A minibinder for a bacterial parvulin-like PPIase

This site on a bacterial parvulin-like peptidyl-prolyl isomerase (PPIase) posed a mixed chemical problem: a binder had to cover nonpolar side chains while also satisfying an arginine and exposed backbone groups.

The target sequence: MADQVGAAHILLMYAGSARSTATRSKEEALQQIKDMKTEIDNGADFGELAQQHSDCPSGASGGDLGTFGRGQMVPEFEQAAFSMEVGATSDVVETDFGYHLIQRTA

The starting binder, 76 residues long: SHNHGHSYYLIEAMFFMLEKYREYLRLRMSREERLRKIRRDAIRYLMEKGLSRREAERIIRQAMRILRPWVEAAER

Predicted complex (target, then binder):
Amino acid sequence: MADQVGAAHILLMYAGSARSTATRSKEEALQQIKDMKTEIDNGADFGELAQQHSDCPSGASGGDLGTFGRGQMVPEFEQAAFSMEVGATSDVVETDFGYHLIQRTA
Amino acid sequence: SHNHGHSYYLIEAMFFMLEKYREYLRLRMSREERLRKIRRDAIRYLMEKGLSRREAERIIRQAMRILRPWVEAAER
């Protein structure tokens, strides 16, 4: 069992989510993030989609967030990151910021 | 109000620091001076939210690593 994981994410914010300046609706954000998950499952590159679409500044680096120890992630991120293989991408995760896809990078 | 951990504050810090980077571009200072000011202000910001200095410094160090490539690209 790993004590640390590497993670990257794609974030789509929506009008009213935390820190958001996005104008898309919550429903639009959910549909768009689901579409990206489908594209990734069909072979699209996670990092390229992060660069093109993520609302987080980490998008410039392919969504990379670095590494996290136990207890350092909110439950939604932690459950996803520790339950999947390196290289895998989660199903959609919601936080106060909006909708995420999370990739385990290490 | 919601579950807040290291990853939540990392994301929040990145948005705070990006906003401050844009604001501080108007100041007469070098890039490194600007980044040092942003680091200090972001650490204070997280401490005001209740994090210890050690936690805040750890998060901001990670956030700075994420943001530096963005800053370098934006200044080209």

Every structure and effect on binding described here was computed rather than measured.

In the starting model, binder helix 1 laid Leu10, Ile11, Met14, Phe15 and Leu18 against the target, while its Glu12 and Glu19 paired with target Arg19. Helix 3 ran along the target from Pro57 to Thr67. Each round compared one swap with the reference, the best design up to that point.

1. With N3G, the modelled complex seemed about as tightly bound as before. Neither asparagine nor glycine made a lasting contact with the target from this binder loop, which probably explained the indifference. The starting design remained the reference.

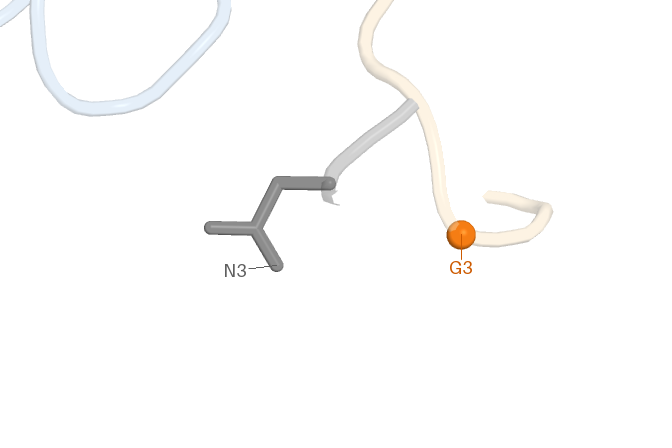
N3G, with the old binder laid onto the new pose, the old side chain gray and the new residue orange; target residues, blue in close-ups, are too distant to appear. Throughout, dashed lines are the polar contacts of just the one model drawn; a bond that most other predictions lack is treated as absent in the text.

2. If H6R was made, the binder was predicted to bind about equally well, so the reference stood. In helix 1, arginine gave up histidine's contact with target Phe68 but still touched target Gln72 and kept their backbone hydrogen bond. Binder Tyr8 and Met14 picked up target Val74 and Ser58, respectively, perhaps compensating.

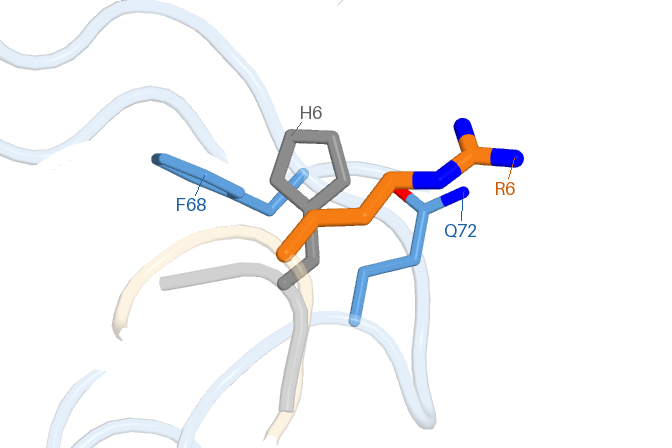
H6R, with target Phe68 and Gln72.

3. The prediction for I66N was essentially unchanged binding, and the swap was set aside. In helix 3, isoleucine had rested against target Ser58 and Leu65, whereas asparagine hydrogen-bonded to the backbone of target Asp64. Binder Met14 also reached target Pro57 and Ser58, so gains may have balanced losses.

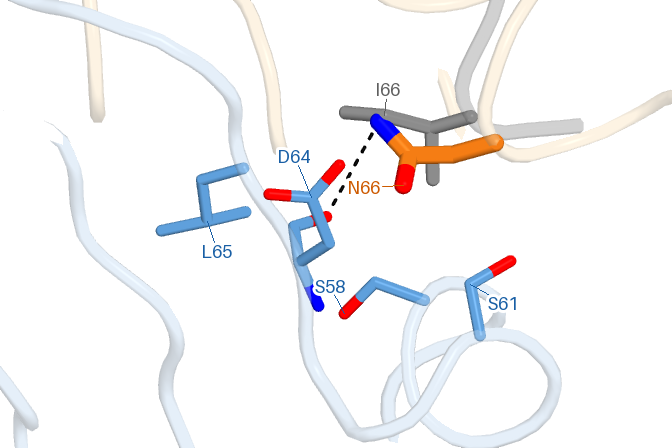
I66N, with target Ser58, Ser61, Asp64 and Leu65.

4. For the E12S variant, predicted binding persisted almost unchanged. This helix 1 glutamate had formed a salt bridge with target Arg19 and leaned on target Phe97; serine only grazed them. Binder Glu19, also paired with that arginine, may have cushioned the loss, along with new contacts from binder Met14 and Ile66. Glutamate stayed.

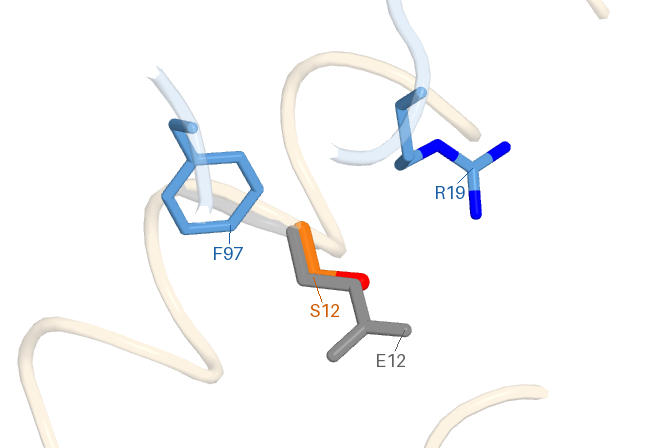
E12S, with target Arg19 and Phe97.

5. The H6N variant's computed affinity seemed the same as that of the reference, which was retained. Like arginine, asparagine lost target Phe68 but preserved the packing and backbone hydrogen bond with target Gln72. In this background, the histidine ring appeared dispensable.

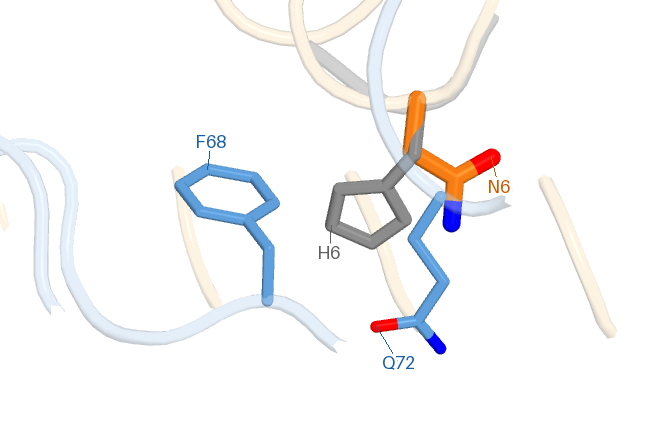
H6N, with target Phe68 and Gln72.

6. The M14W mutant was classed as strongly affinity-reducing in the prediction and was dropped. Methionine in helix 1 had touched target Cys56; tryptophan also spread over Pro57, Ser58 and Leu65, while binder Leu67 lost its hold on target Pro57. The bulky ring may have crowded the place where both binder helices met the target.

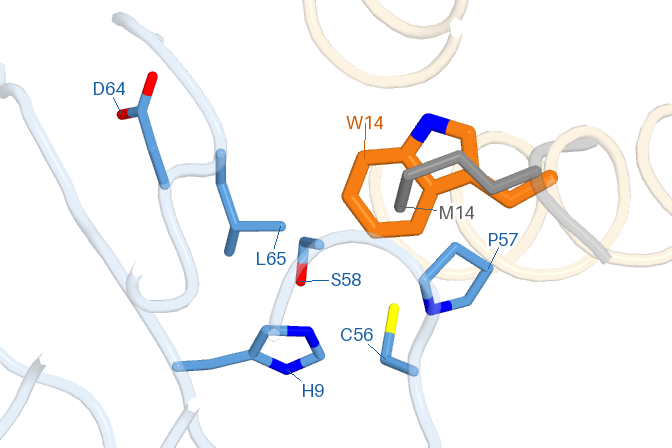
M14W, with target His9, Cys56, Pro57, Ser58, Asp64 and Leu65.

7. With Q62F, the modelled complex seemed far more loosely bound. From helix 3, glutamine had hydrogen-bonded to the backbone of target Leu65 and Thr67, which a phenyl ring cannot do. Phenylalanine lay against target Leu65, Phe68 and Met73, and although other contacts appeared, binder His6 and Ser7 lost their backbone bonds to target Gln72. Extra packing apparently could not replace these polar anchors, and glutamine stayed.

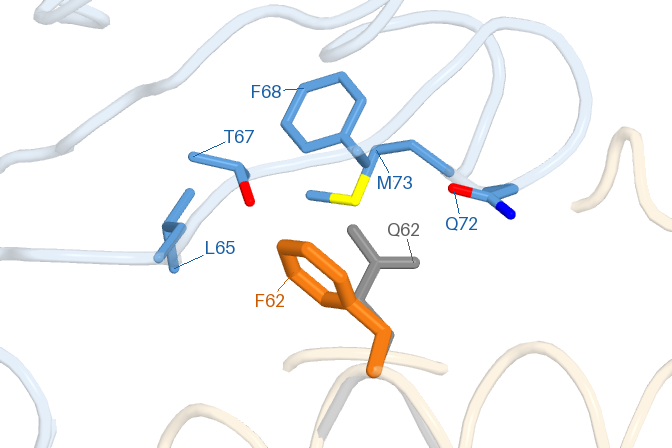
Q62F, with the old binder laid onto the new pose, beside target Leu65, Thr67, Phe68, Gln72 and Met73.

8. If I66V was made, the binder was expected to bind about equally well. Valine, one carbon smaller but similarly branched, kept isoleucine's contacts with target Ser58 and Leu65, suggesting that the extra carbon contributed little. The reference did not change.

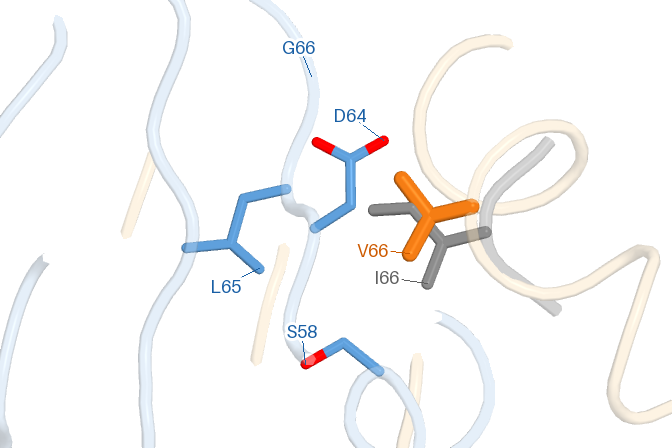
I66V, with target Ser58, Asp64, Leu65 and Gly66.

9. The prediction for S7G was better binding, and this variant became the reference. Serine in helix 1 had touched target Phe68 and Met73 and hydrogen-bonded to the backbone of Val74. Glycine kept only the backbone bond to target Gln72, and binder Leu67 slipped from target Pro57. These losses did not explain the gain; possibly the helix settled more comfortably without a side chain here.

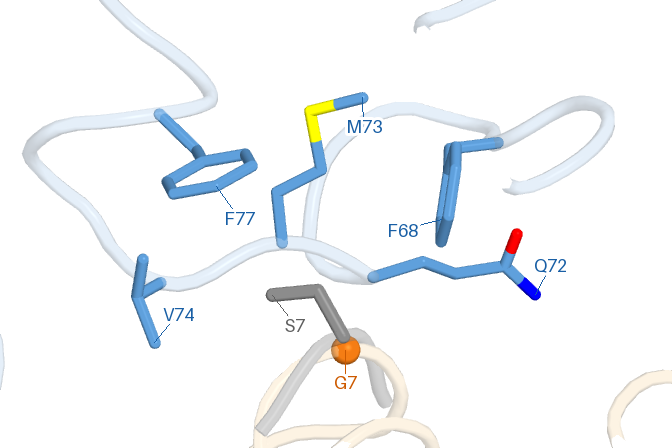
S7G, with target Phe68, Gln72, Met73, Val74 and Phe77.

10. For the L18M variant, predicted binding stayed much the same, and leucine was retained. Both nonpolar side chains covered target Pro57 from helix 1, so they seemed interchangeable. Binder Leu67 regained its contact with that proline, without evident benefit.

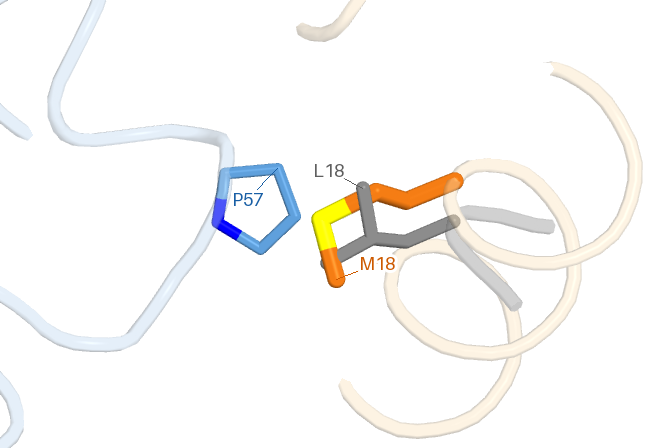
L18M, with target Pro57.

11. The computed affinity of H6N, now made alongside Gly7, was lower than that of the reference, so histidine stayed. Asparagine again kept target Gln72 and lost Phe68, a change tolerated in round 5. With binder Ser7 no longer there to touch target Phe68, the histidine's contact may have mattered more.

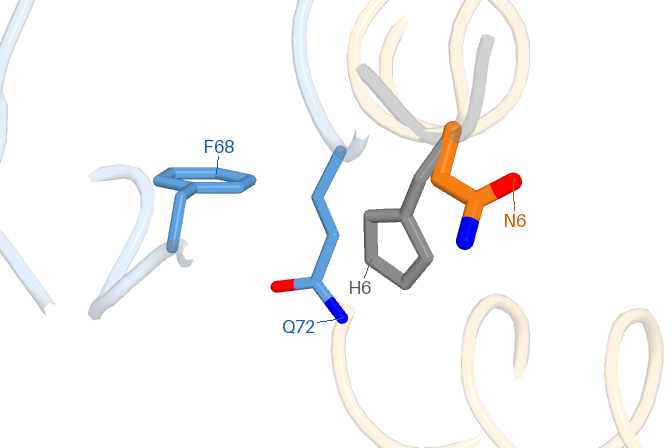
H6N, with target Phe68 and Gln72.

12. The M14L mutant was predicted to be affinity-enhancing and joined Gly7 in the new reference. Methionine had by then been touching target Cys56 and Pro57, while leucine touched only Pro57. Contacts alone did not account for the improvement, but a compact, less flexible side chain may have fitted with less loss of freedom.

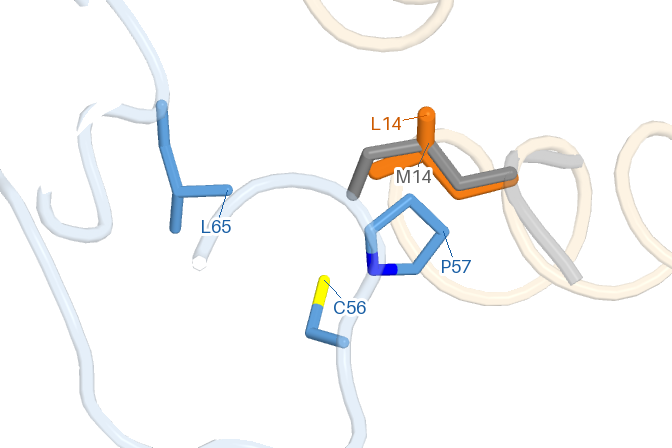
M14L, with target Cys56, Pro57 and Leu65.

13. With I66L, the modelled complex seemed much more loosely bound, and the swap was discarded. Leucine kept target Leu65 but lost Ser58, and binder His6 lost its backbone bond to target Gln72. Since valine and polar asparagine had both been tolerated, albeit in an earlier background, leucine's particular shape and bulk were a likelier cause than the lost Ser58 contact.

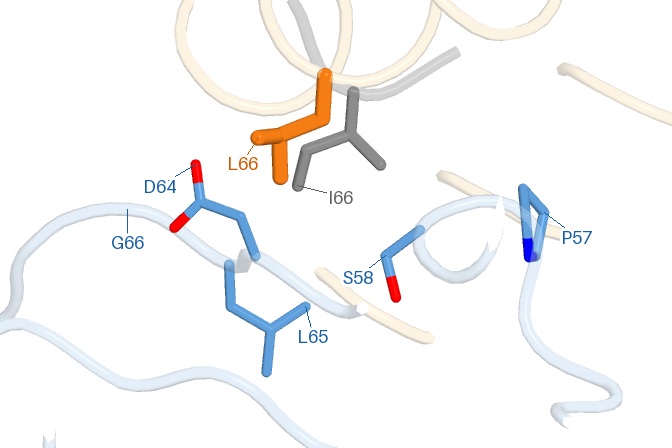
I66L, with target Pro57, Ser58, Asp64, Leu65 and Gly66.

14. The prediction for L67F was better binding, and the swap was carried forward with Gly7 and Leu14. Leucine in helix 3 had scarcely reached target Pro57, whereas phenylalanine settled against it. Aromatic faces pair well with proline rings, which plausibly explained the gain.

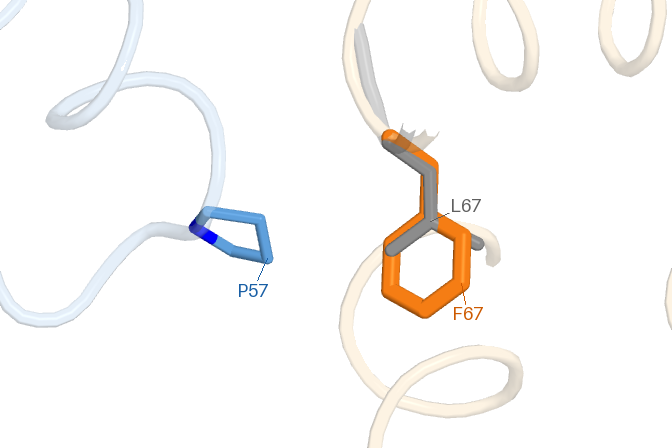
L67F, with target Pro57.

15. For the L18P variant, predicted binding deteriorated, and the reference stood. Proline still touched target Pro57, but binder Phe67 lost that contact, binder Glu12 left target Phe97, and binder Tyr8 lost a hydrogen bond to target Asp96. Proline lacks the amide hydrogen that a helix relies on, so distortion of helix 1 may have spread across the interface.

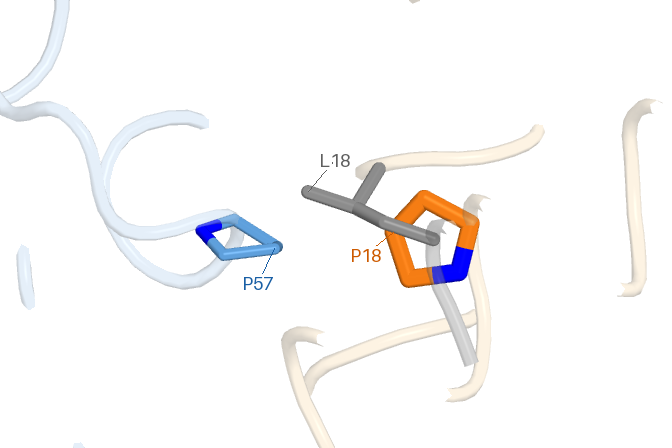
L18P, with target Pro57.

16. The F15L variant's computed affinity seemed level with that of the reference, so phenylalanine stayed. In helix 1, leucine kept target Leu11, Met13 and Arg19 but exchanged Asp55, Cys56 and Pro57 for Phe97. Binder Gln62 also lost its bond to target Thr67. New packing by binder Ile11, Leu14 and Phe16 may have made up the difference.

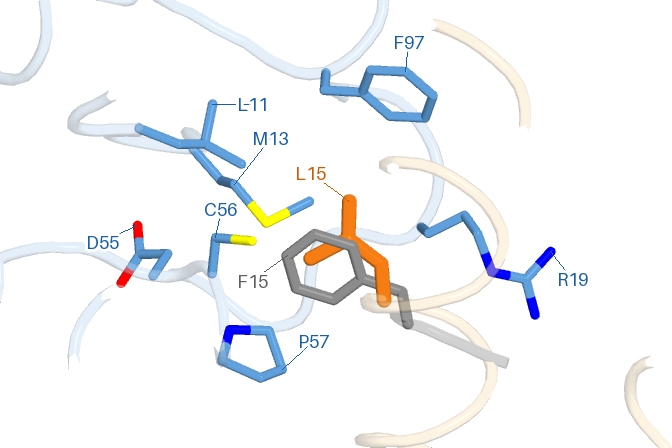
F15L, with target Leu11, Met13, Arg19, Asp55, Cys56, Pro57 and Phe97.

The best design overall was S7G+M14L+L67F, predicted to bind far better than the start, with a confidently modelled interface.

Its sequence: SHNHGHGYYLIEALFFMLEKYREYLRLRMSREERLRKIRRDAIRYLMEKGLSRREAERIIRQAMRIFRPWVEAAER

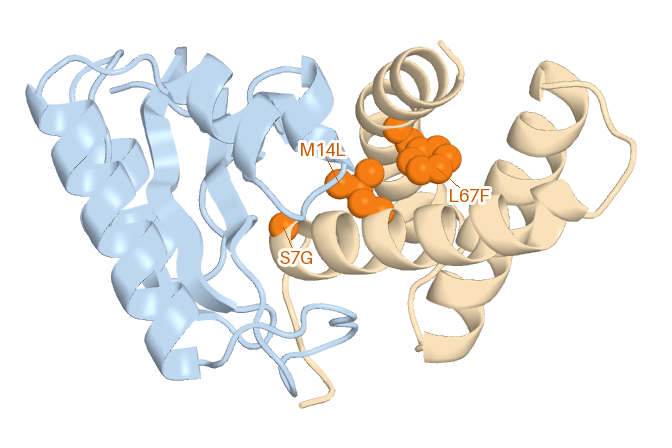
The whole final complex, with the target pale blue, the binder pale orange and the side chains that differ from the start as orange spheres.

What, then, did this target want? The predictions favored a well-fitted nonpolar cover for target Pro57: compact Leu14, aromatic Phe67, leucine or methionine at binder position 18, and the unvaried Trp70. Beside target Phe68 and Gln72, they favored binder Gly7 together with His6. They also favored binder Gln62 for bonding to the target backbone, and isoleucine at position 66, where valine and asparagine had done as well in the starting background.

Binder Tyr8, Leu10 and Ile11 supplied further packing, and Glu19 and Tyr45 engaged target Arg19, though none was tested by a swap. Binder position 15 accepted either phenylalanine or leucine, and position 12 tolerated losing its charge.

The changes to avoid were tryptophan at 14, phenylalanine at 62, leucine at 66, proline at 18 and, once Gly7 was present, asparagine at 6. Overall, the predictions appeared to reward fit and an undisturbed backbone more than added contact.